The target is apolipoprotein D from Decapoda.

Target sequence: MRFLIATCLLAAVCHGQYVKPGPCPEFTTKLDFEIPPYMGKWYEYARFTTPDQTGQTCNYAEYADNGNGTVAVHNAGLEADGTYSEIYGWVEPSDVGGALLLHLNGVPVVGDYNVLDTDYEGYASVYSCQALLGLGHVEQAWILARTPALEQNKIDAAAAAFTNFGIDVNQFMATPQENCVFP

Starting binder: SQAQFDQQEANMRERFDAILEYLVEEYGLDEDEREELKAKFDAIFEALMANARIIFDGAGGNMMAVNLILAS

This is the structural model for those sequences.
Amino acid sequence: MRFLIATCLLAAVCHGQYVKPGPCPEFTTKLDFEIPPYMGKWYEYARFTTPDQTGQTCNYAEYADNGNGTVAVHNAGLEADGTYSEIYGWVEPSDVGGALLLHLNGVPVVGDYNVLDTDYEGYASVYSCQALLGLGHVEQAWILARTPALEQNKIDAAAAAFTNFGIDVNQFMATPQENCVFP
Amino acid sequence: SQAQFDQQEANMRERFDAILEYLVEEYGLDEDEREELKAKFDAIFEALMANARIIFDGAGGNMMAVNLILAS
């Protein structure tokens, strides 16, 4: 009982940019990653956020080839109060397959977008980790799905992409994908 | 929204403080060592939140941007 309460309090601190001690885990992206089959719509099945006071629902991403070596990005979802939220940007490949760079319109900071695994037609496992001066790290992760629901064998495959590198999948929370009403 | 940003900042402060106290206890740091480590943690925290504010402001107060891009 008391251990569960303490665990829940620590998990509540994990909203958004969760800071952990030690270096980022070593991981390998999907080195043979191909952009064309990855295009189109992806629902956010799960994310590394714990339940928070402002949790988003119905999150999804749309990717389209810009024709110039970059990928157009549209991310959208609903705020906890049902308000529509969206953002546009682009992704460009790096020298390493599956390791991409995320740009958001109006935002001068570049993010990382590491595809650990995908079967292109079912799921994608995406990871991001930022080291903090050799003392700690901040990590984020997403499980994306082509459909709002994801069958168990695909969930297991998506989770295995993280556990293969010692990344703790207990940090995932399912992103609600029911009753999604968009303007 | 600003309220969402403020709540996330408060949550992160709490986490930084918890990590500091864990390390102090785990390695038996004395008062001088603790204060030195705290100064480094506070600097990292302020840098992280400054970057998160840049992302937040650039996205017009849209927390989706902050959640998509790790503070750097």
């Amino acid at each position: 009982m008391r251990f569960l309460i303490a665990t829940c309090l620590l998990a509540a601190v994990c909203h958004g940019q969760y800071v952990k001690p030690g270096p980022c885990p070593e991981f390998t992206t999907k080195l043979d990653f191909e952009i064309p089959p990855y295009m189109g719509k992806w629902y956010e099945y799960a994310r590394f956020t714990t339940p928070d006071q402002t949790g988003q629902t119905c999150n999804y991403a749309e990717y389209a080839d810009n024709g110039n070596g970059t990928v157009a990005v549209h991310n959208a979802g609903l705020e906890a109060d049902g308000t529509y939220s969206e953002i546009y940007g682009w992704v460009e490949p790096s020298d390493v397959g599956g390791a991409l760079l995320l740009h958001l319109n109006g935002v001068p900071v570049v993010g990382d977008y590491n595809v650990l695994d995908t079967d292109y037609e079912g799921y994608a496992s995406v990871y991001s980790c930022q080291a903090l001066l050799g003392l700690g790290h901040v990590e984020q992760a997403w499980i994306l799905a082509r459909t709002p629901a994801l069958e168990q064998n695909k969930i297991d495959a998506a989770a295995a992409a993280f556990t293969n590198f010692g990344i703790d999948v207990n940090q995932f929370m399912a992103t609600p994908q029911e009753n999604c009403v968009f303007p | 929204s600003q309220a969402q940003f403020d709540q996330q900042e408060a949550n992160m402060r709490e986490r930084f403080d918890a990590i500091l106290e864990y390390l102090v206890e785990e390695y038996g740091l004395d008062e001088d060592e603790r204060e030195e480590l705290k100064a480094k943690f506070d600097a990292i925290f302020e840098a992280l939140m400054a970057n998160a504010r840049i992302i937040f402001d650039g996205a017009g107060g849209n927390m989706m941007a902050v959640n998509l891009i790790l503070a750097s």

All structures and binding changes described here are computational predictions, not laboratory measurements.

What happens when the starting binder takes Gln4Asn in helix 1 and Ala65Leu in helix 3?

Prediction: This variant is predicted to bind far worse. Binder Gln4 only grazes target Glu79, while binder Ala65 lightly touches target Ile87, Leu104 and Val107. Leucine may be too bulky for that space, but the variant cannot be placed reliably on the target, and either change could be responsible. The starting design stays.

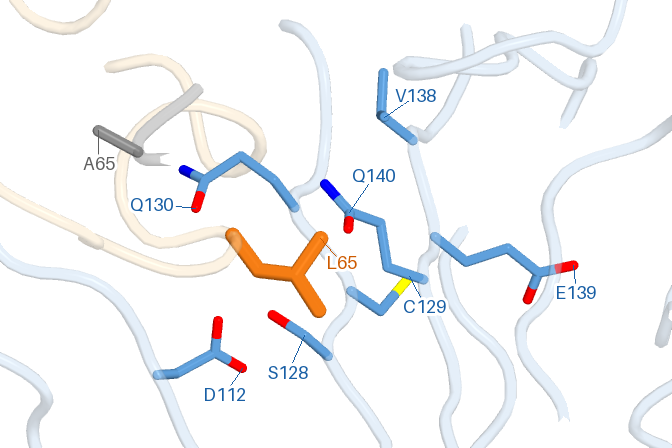
Ala65Leu, overlaid on the earlier pose near target Cys129, Gln130 and Val138, with the old side chain gray, the new one orange and target residues blue. Here and below, any dashes link polar atoms that lie close in one sampled model; some don't hold up in repeat predictions, and the text doesn't count them.

What about Ile69Phe and Leu70Phe, neighbors in helix 3?

Prediction: The pair is predicted to be harmless, with no real gain. Binder Ile69 rests against target Leu104, Val109 and Gly111, and phenylalanine keeps those partners while adding Val110. At binder position 70, either side chain only brushes target Gln130 and Val138. There seems to be room for aromatic rings but no reward for them, and neither is kept.

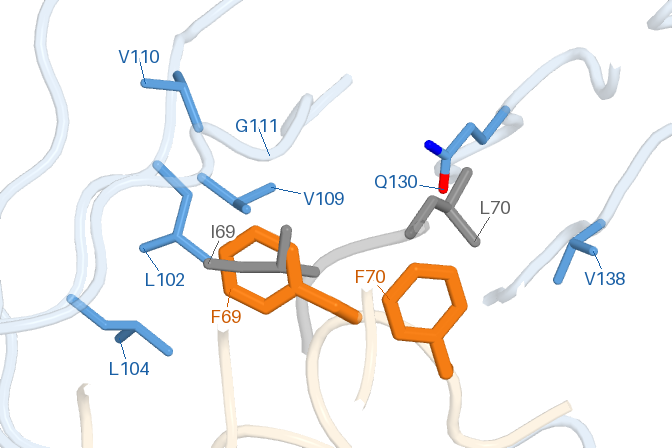
Ile69Phe and Leu70Phe, with target Leu104, Val109, Val110, Gly111, Gln130 and Val138.

How does the binder respond to Arg15Glu and Ile19Leu in helix 1?

Prediction: These changes are expected to enhance affinity greatly. Neither original residue has a stable contact with the target. Now binder Glu15 lies against target Tyr18 and Val19 and hydrogen-bonds to their backbone, while binder Leu19 meets target Lys20 and Pro21. Along the helix, binder Gln8 gains contact with target Pro51 and Asp52, and binder Asn11 bonds to that proline's backbone.

Unlike arginine, a glutamate side chain can accept hydrogen bonds from backbone NH groups, which may help seat the helix, though the leucine could matter too. This becomes the best design so far.

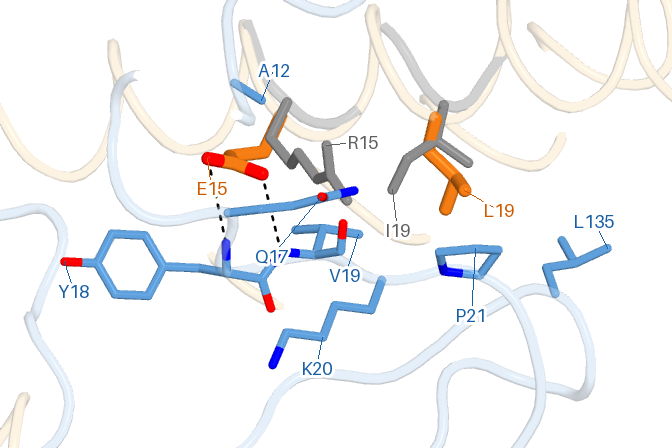
Arg15Glu and Ile19Leu, with target Tyr18, Val19, Lys20 and Pro21.

What does Glu15Gln do on its own?

Prediction: It is expected to leave affinity about the same. The glutamine hydrogen-bonds to the backbone of target Gly16 and Tyr18, where glutamate uses Tyr18 and Val19, and helix 1 loses contacts with target Pro51. This suggests that hydrogen bonding matters more here than negative charge. The binder keeps Glu15.

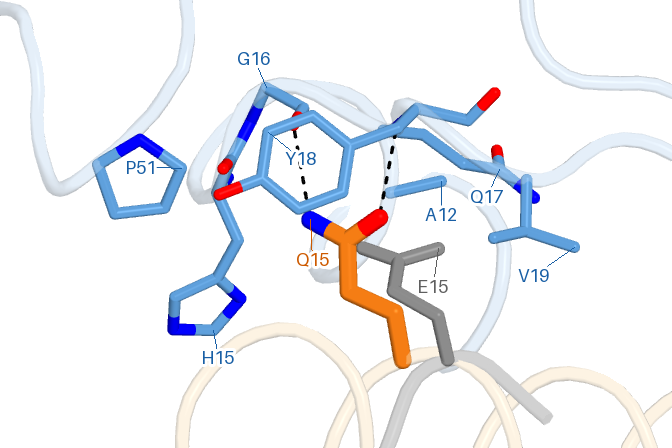
Glu15Gln, with target Gly16, Gln17, Tyr18, Val19 and Pro51.

What if Glu15Leu is paired with Ala71Trp, in the binder's tail?

Prediction: The combination is predicted to be very harmful, and no dependable bound structure emerges. Leucine's side chain cannot reproduce the glutamate's bonds to target Tyr18 and Val19. Tryptophan adds a large ring where alanine only skims target Val109 and Gln130. Lost hydrogen bonds and crowding are both plausible causes, and both changes are dropped.

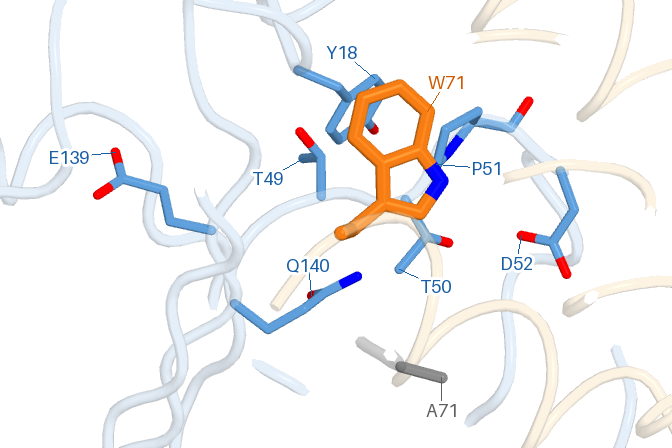
Ala71Trp, overlaid on the earlier pose near target Tyr18, Thr50, Pro51 and Gln140.

How does Gln8Glu, in helix 1, fare?

Prediction: The variant is predicted to bind worse. Binder Gln8 sits against target Pro51 and Asp52. Glutamate gains hydrogen bonds to target Tyr18 and the Asp52 backbone but leaves the proline, and binder Met12, Met63 and Asn67 lose contacts with the same target loop. A negative charge beside the aspartate may cost more than the new bonds return, so Gln8 stays.

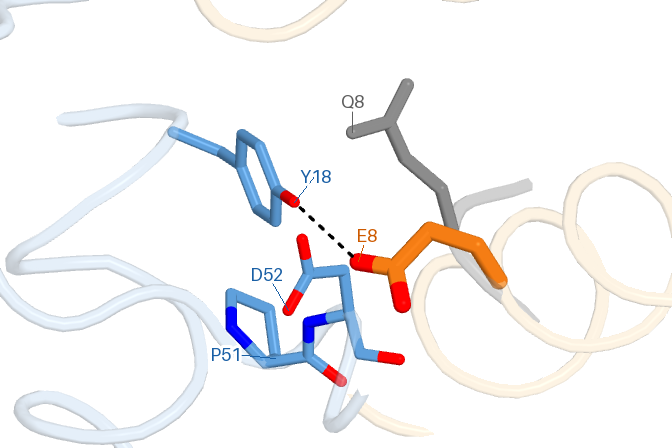
Gln8Glu, with target Tyr18, Pro51 and Asp52.

What comes of combining Glu15Ser with Ala65Leu?

Prediction: Together they are expected to reduce affinity sharply, leaving the binder's placement uncertain. Serine may be too short to reach the backbone of target Tyr18 and Val19 as glutamate does. Ala65Leu again adds bulk near target Ile87 and Leu104, and its presence in another poor variant makes it a suspect without isolating its effect. Neither change is carried forward.

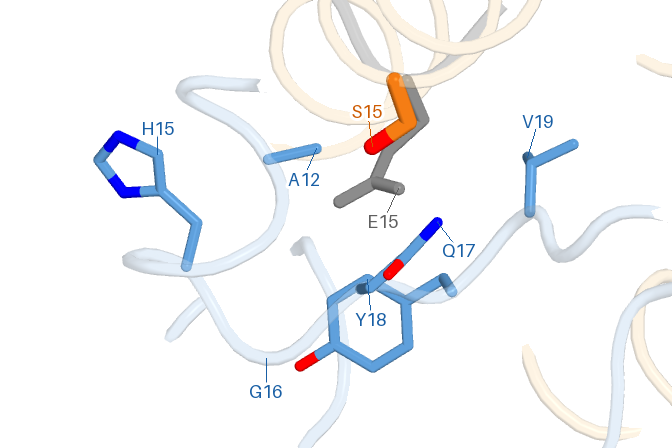
Glu15Ser, overlaid on the earlier pose near target Gln17, Tyr18 and Val19.

What happens with Leu37Arg and Ile44Phe in helix 2?

Prediction: This design is predicted to bind much worse. Binder Leu37 normally touches target Leu135, and binder Ile44 meets target Leu132 and Leu133. Arginine would bring a charge to this greasy patch, and a rigid ring may not fit where isoleucine does. Without a reliable complex these remain inferences, and the variant is set aside.

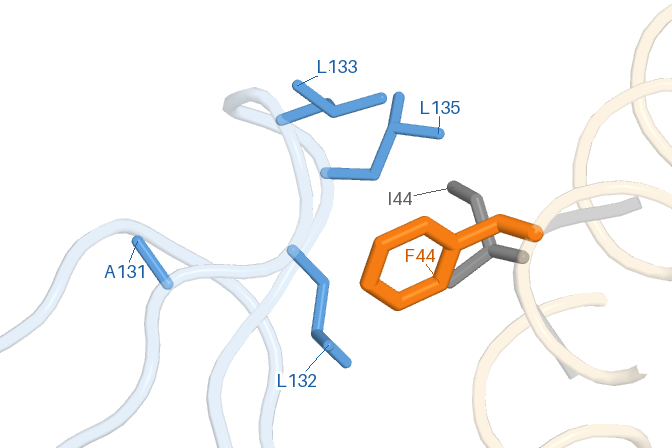
Ile44Phe, overlaid on the earlier pose near target Leu132, Leu133 and Leu135.

How about Glu15Arg together with Ala71Gln?

Prediction: The pair is predicted to be very harmful, with no clear binding arrangement. Restoring arginine probably sacrifices the bonds to the backbone of target Tyr18 and Val19, which it does not make in the starting design. The glutamine replaces an alanine at the edge of target Val109 and Gln130 and could also contribute. The best design so far is unchanged.

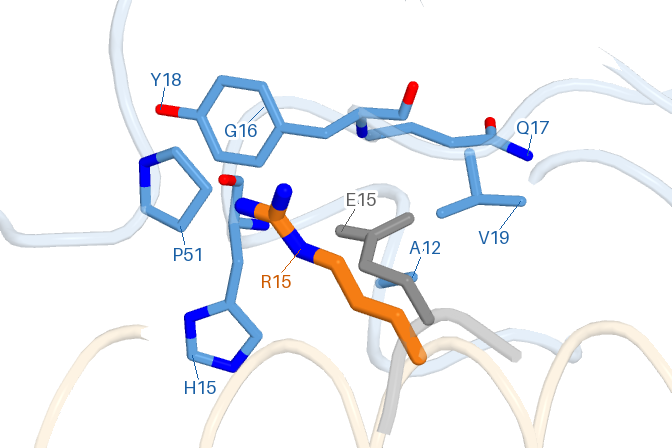
Glu15Arg, overlaid on the earlier pose near target Gln17, Tyr18, Val19 and Pro51.

What do Phe41Leu in helix 2 and Leu68Gln in helix 3 bring?

Prediction: The variant is predicted to bind far better. At binder position 41, leucine keeps phenylalanine's contact with target Leu135. Binder Leu68 touches target Asn75, Leu104 and Trp142, whereas Gln68 concentrates on Asn75 and hydrogen-bonds to it. Farther away, binder Glu15 gains contacts with target Gly16 and Gln17, and binder Ala18 reaches target His15.

Pairing one amide with another is an attractive explanation, but the smaller residue at 41 might also let the helices settle differently. Both changes enter the best design so far.

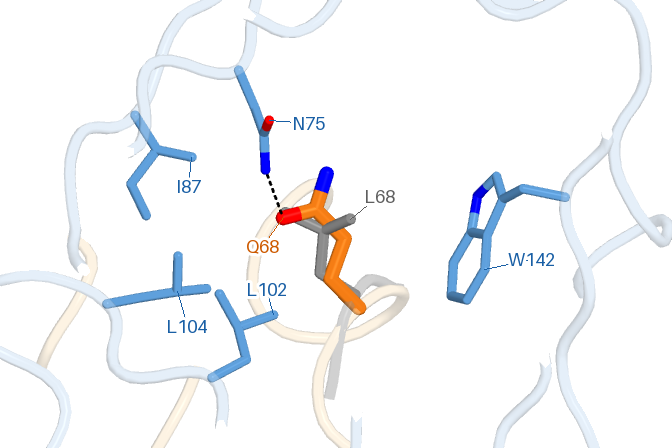
Leu68Gln, with target Asn75, Leu104 and Trp142.

What is the effect of Leu19Tyr with Gln68Phe?

Prediction: They are expected to reduce affinity. Tyrosine keeps leucine's contacts with target Val19 and Pro21, adds Lys20 and bonds to the backbone of Leu135. Phenylalanine touches target Asn75 and Trp142 but gives up the hydrogen bond to the asparagine. That loss may outweigh the gains, although contacts shift elsewhere too and the tyrosine could share the blame. The binder keeps Leu19 and Gln68.

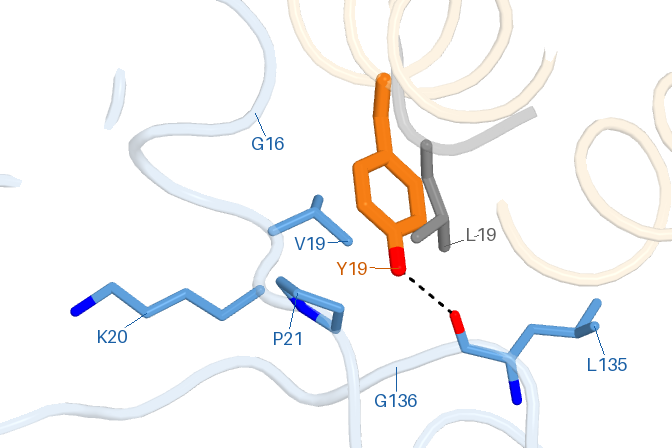
Leu19Tyr, with target Val19, Lys20, Pro21 and Leu135.

What if Glu15Gln comes with Ala71Arg?

Prediction: These changes are predicted to be harmless, leaving binding about level. Glutamine retains the bonds to the backbone of target Tyr18 and Val19, though the bond to Gln17 and contacts with His15 and Gly16 disappear. Arginine, like alanine, makes only glancing contact around target Asp112 and Gln130, so a long side chain can evidently fit at binder position 71. Neither change is adopted.

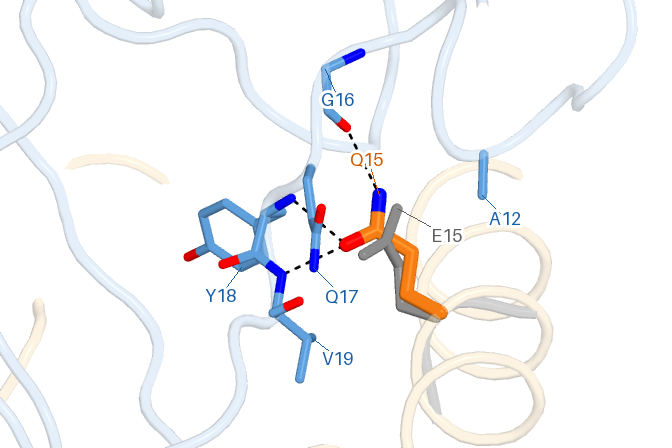
Glu15Gln, with target Gly16, Gln17, Tyr18 and Val19.

How do Phe16Asp in helix 1 and Asn51Ile in helix 2 turn out?

Prediction: The result is predicted to bind far worse and has no trustworthy position on the target. Binder Phe16 bridges target Val19 and Leu132, a nonpolar setting that probably suits a small, charged aspartate poorly. Binder Asn51 lies against target Val109, and the effect of isoleucine there cannot be separated out. Both are discarded.

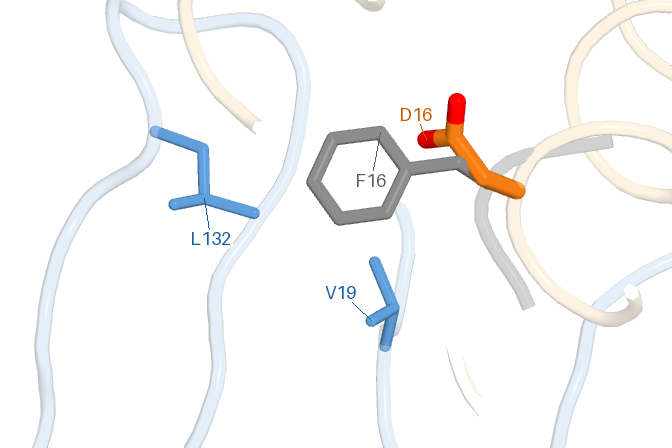
Phe16Asp, overlaid on the earlier pose near target Val19 and Leu132.

What about Gln4Glu in helix 1 with Asn67Tyr in helix 3?

Prediction: This pairing is expected to reduce affinity greatly. Binder Gln4 and Asn67 hydrogen-bond to target Glu79 and Asp52, respectively, and lean on target Thr54 and Thr50. Glutamate would replace a hydrogen-bond donor with a repelling charge, while tyrosine may be too long for asparagine's place. The modelled complex is too uncertain to confirm either idea, and both amides stay.

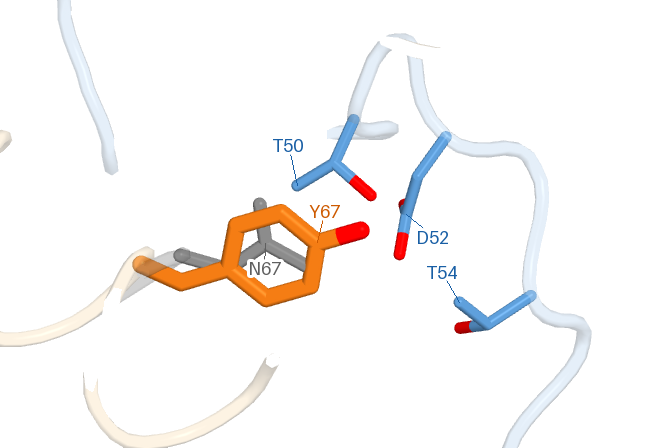
Asn67Tyr, overlaid on the earlier pose near target Thr50, Asp52 and Thr54.

What does Gln8Phe do in helix 1?

Prediction: This single change is predicted to be helpful. Phenylalanine has the same target partners as glutamine, Pro51 and Asp52. Aromatic rings often stack well on proline, and this one brings no negative charge to the aspartate, unlike the earlier glutamate. The binder's tail also shifts: Ala71 gains backbone-to-backbone bonds with target Cys129 and Gln130 and touches Val138, while binder Leu70 lets go of target Asp112, Ser128 and Val138. The benefit may be local or partly indirect, and the change is kept.

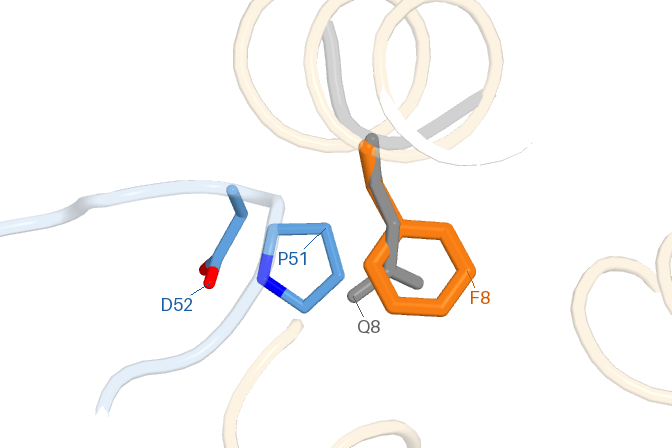
Gln8Phe, with target Pro51 and Asp52.

The best design overall carries Gln8Phe, Arg15Glu, Ile19Leu, Phe41Leu and Leu68Gln. It is predicted to bind far better than the start, and its interface is modelled with confidence.

Final binder: SQAQFDQFEANMREEFDALLEYLVEEYGLDEDEREELKAKLDAIFEALMANARIIFDGAGGNMMAVNQILAS

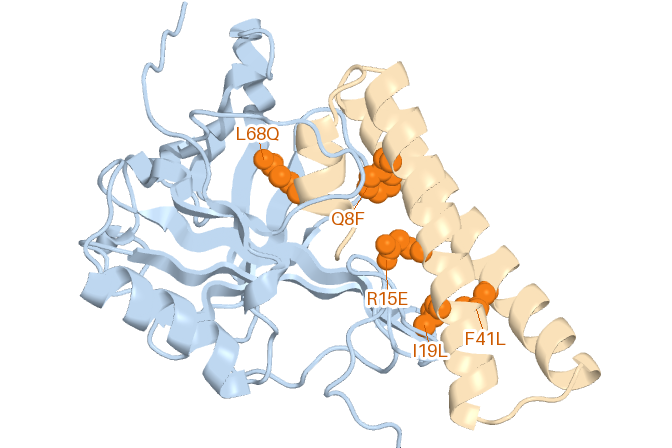
The whole final complex, with the target pale blue, the binder pale orange and the side chains that differ from the start as orange spheres.

What does this target want from a binder? Along helix 1, the predictions favor phenylalanine at position 8 against target Pro51, and glutamate or glutamine at 15 to hydrogen-bond with the backbone around target Tyr18. They also favor a nonpolar surface, with binder Phe16 and Leu19 meeting target Val19 and Pro21, and binder Leu37, Leu41 and Ile44 covering target Leu132, Leu133 and Leu135. Either isoleucine or phenylalanine appears to suit binder position 69, beside target Leu104 and Val109.

Facing the target's polar side chains, the favored design uses neutral amides: binder Gln4, Asn67 and Gln68 pair with target Glu79, Asp52 and Asn75, respectively.

The clearest thing to avoid is a negative charge at binder position 8. More tentatively, since these changes come in pairs, the predictions disfavor charges at 16 and 37, an acid at 4, extra bulk at 65 and 67, and side chains that forfeit the hydrogen bonds at 15 or 68.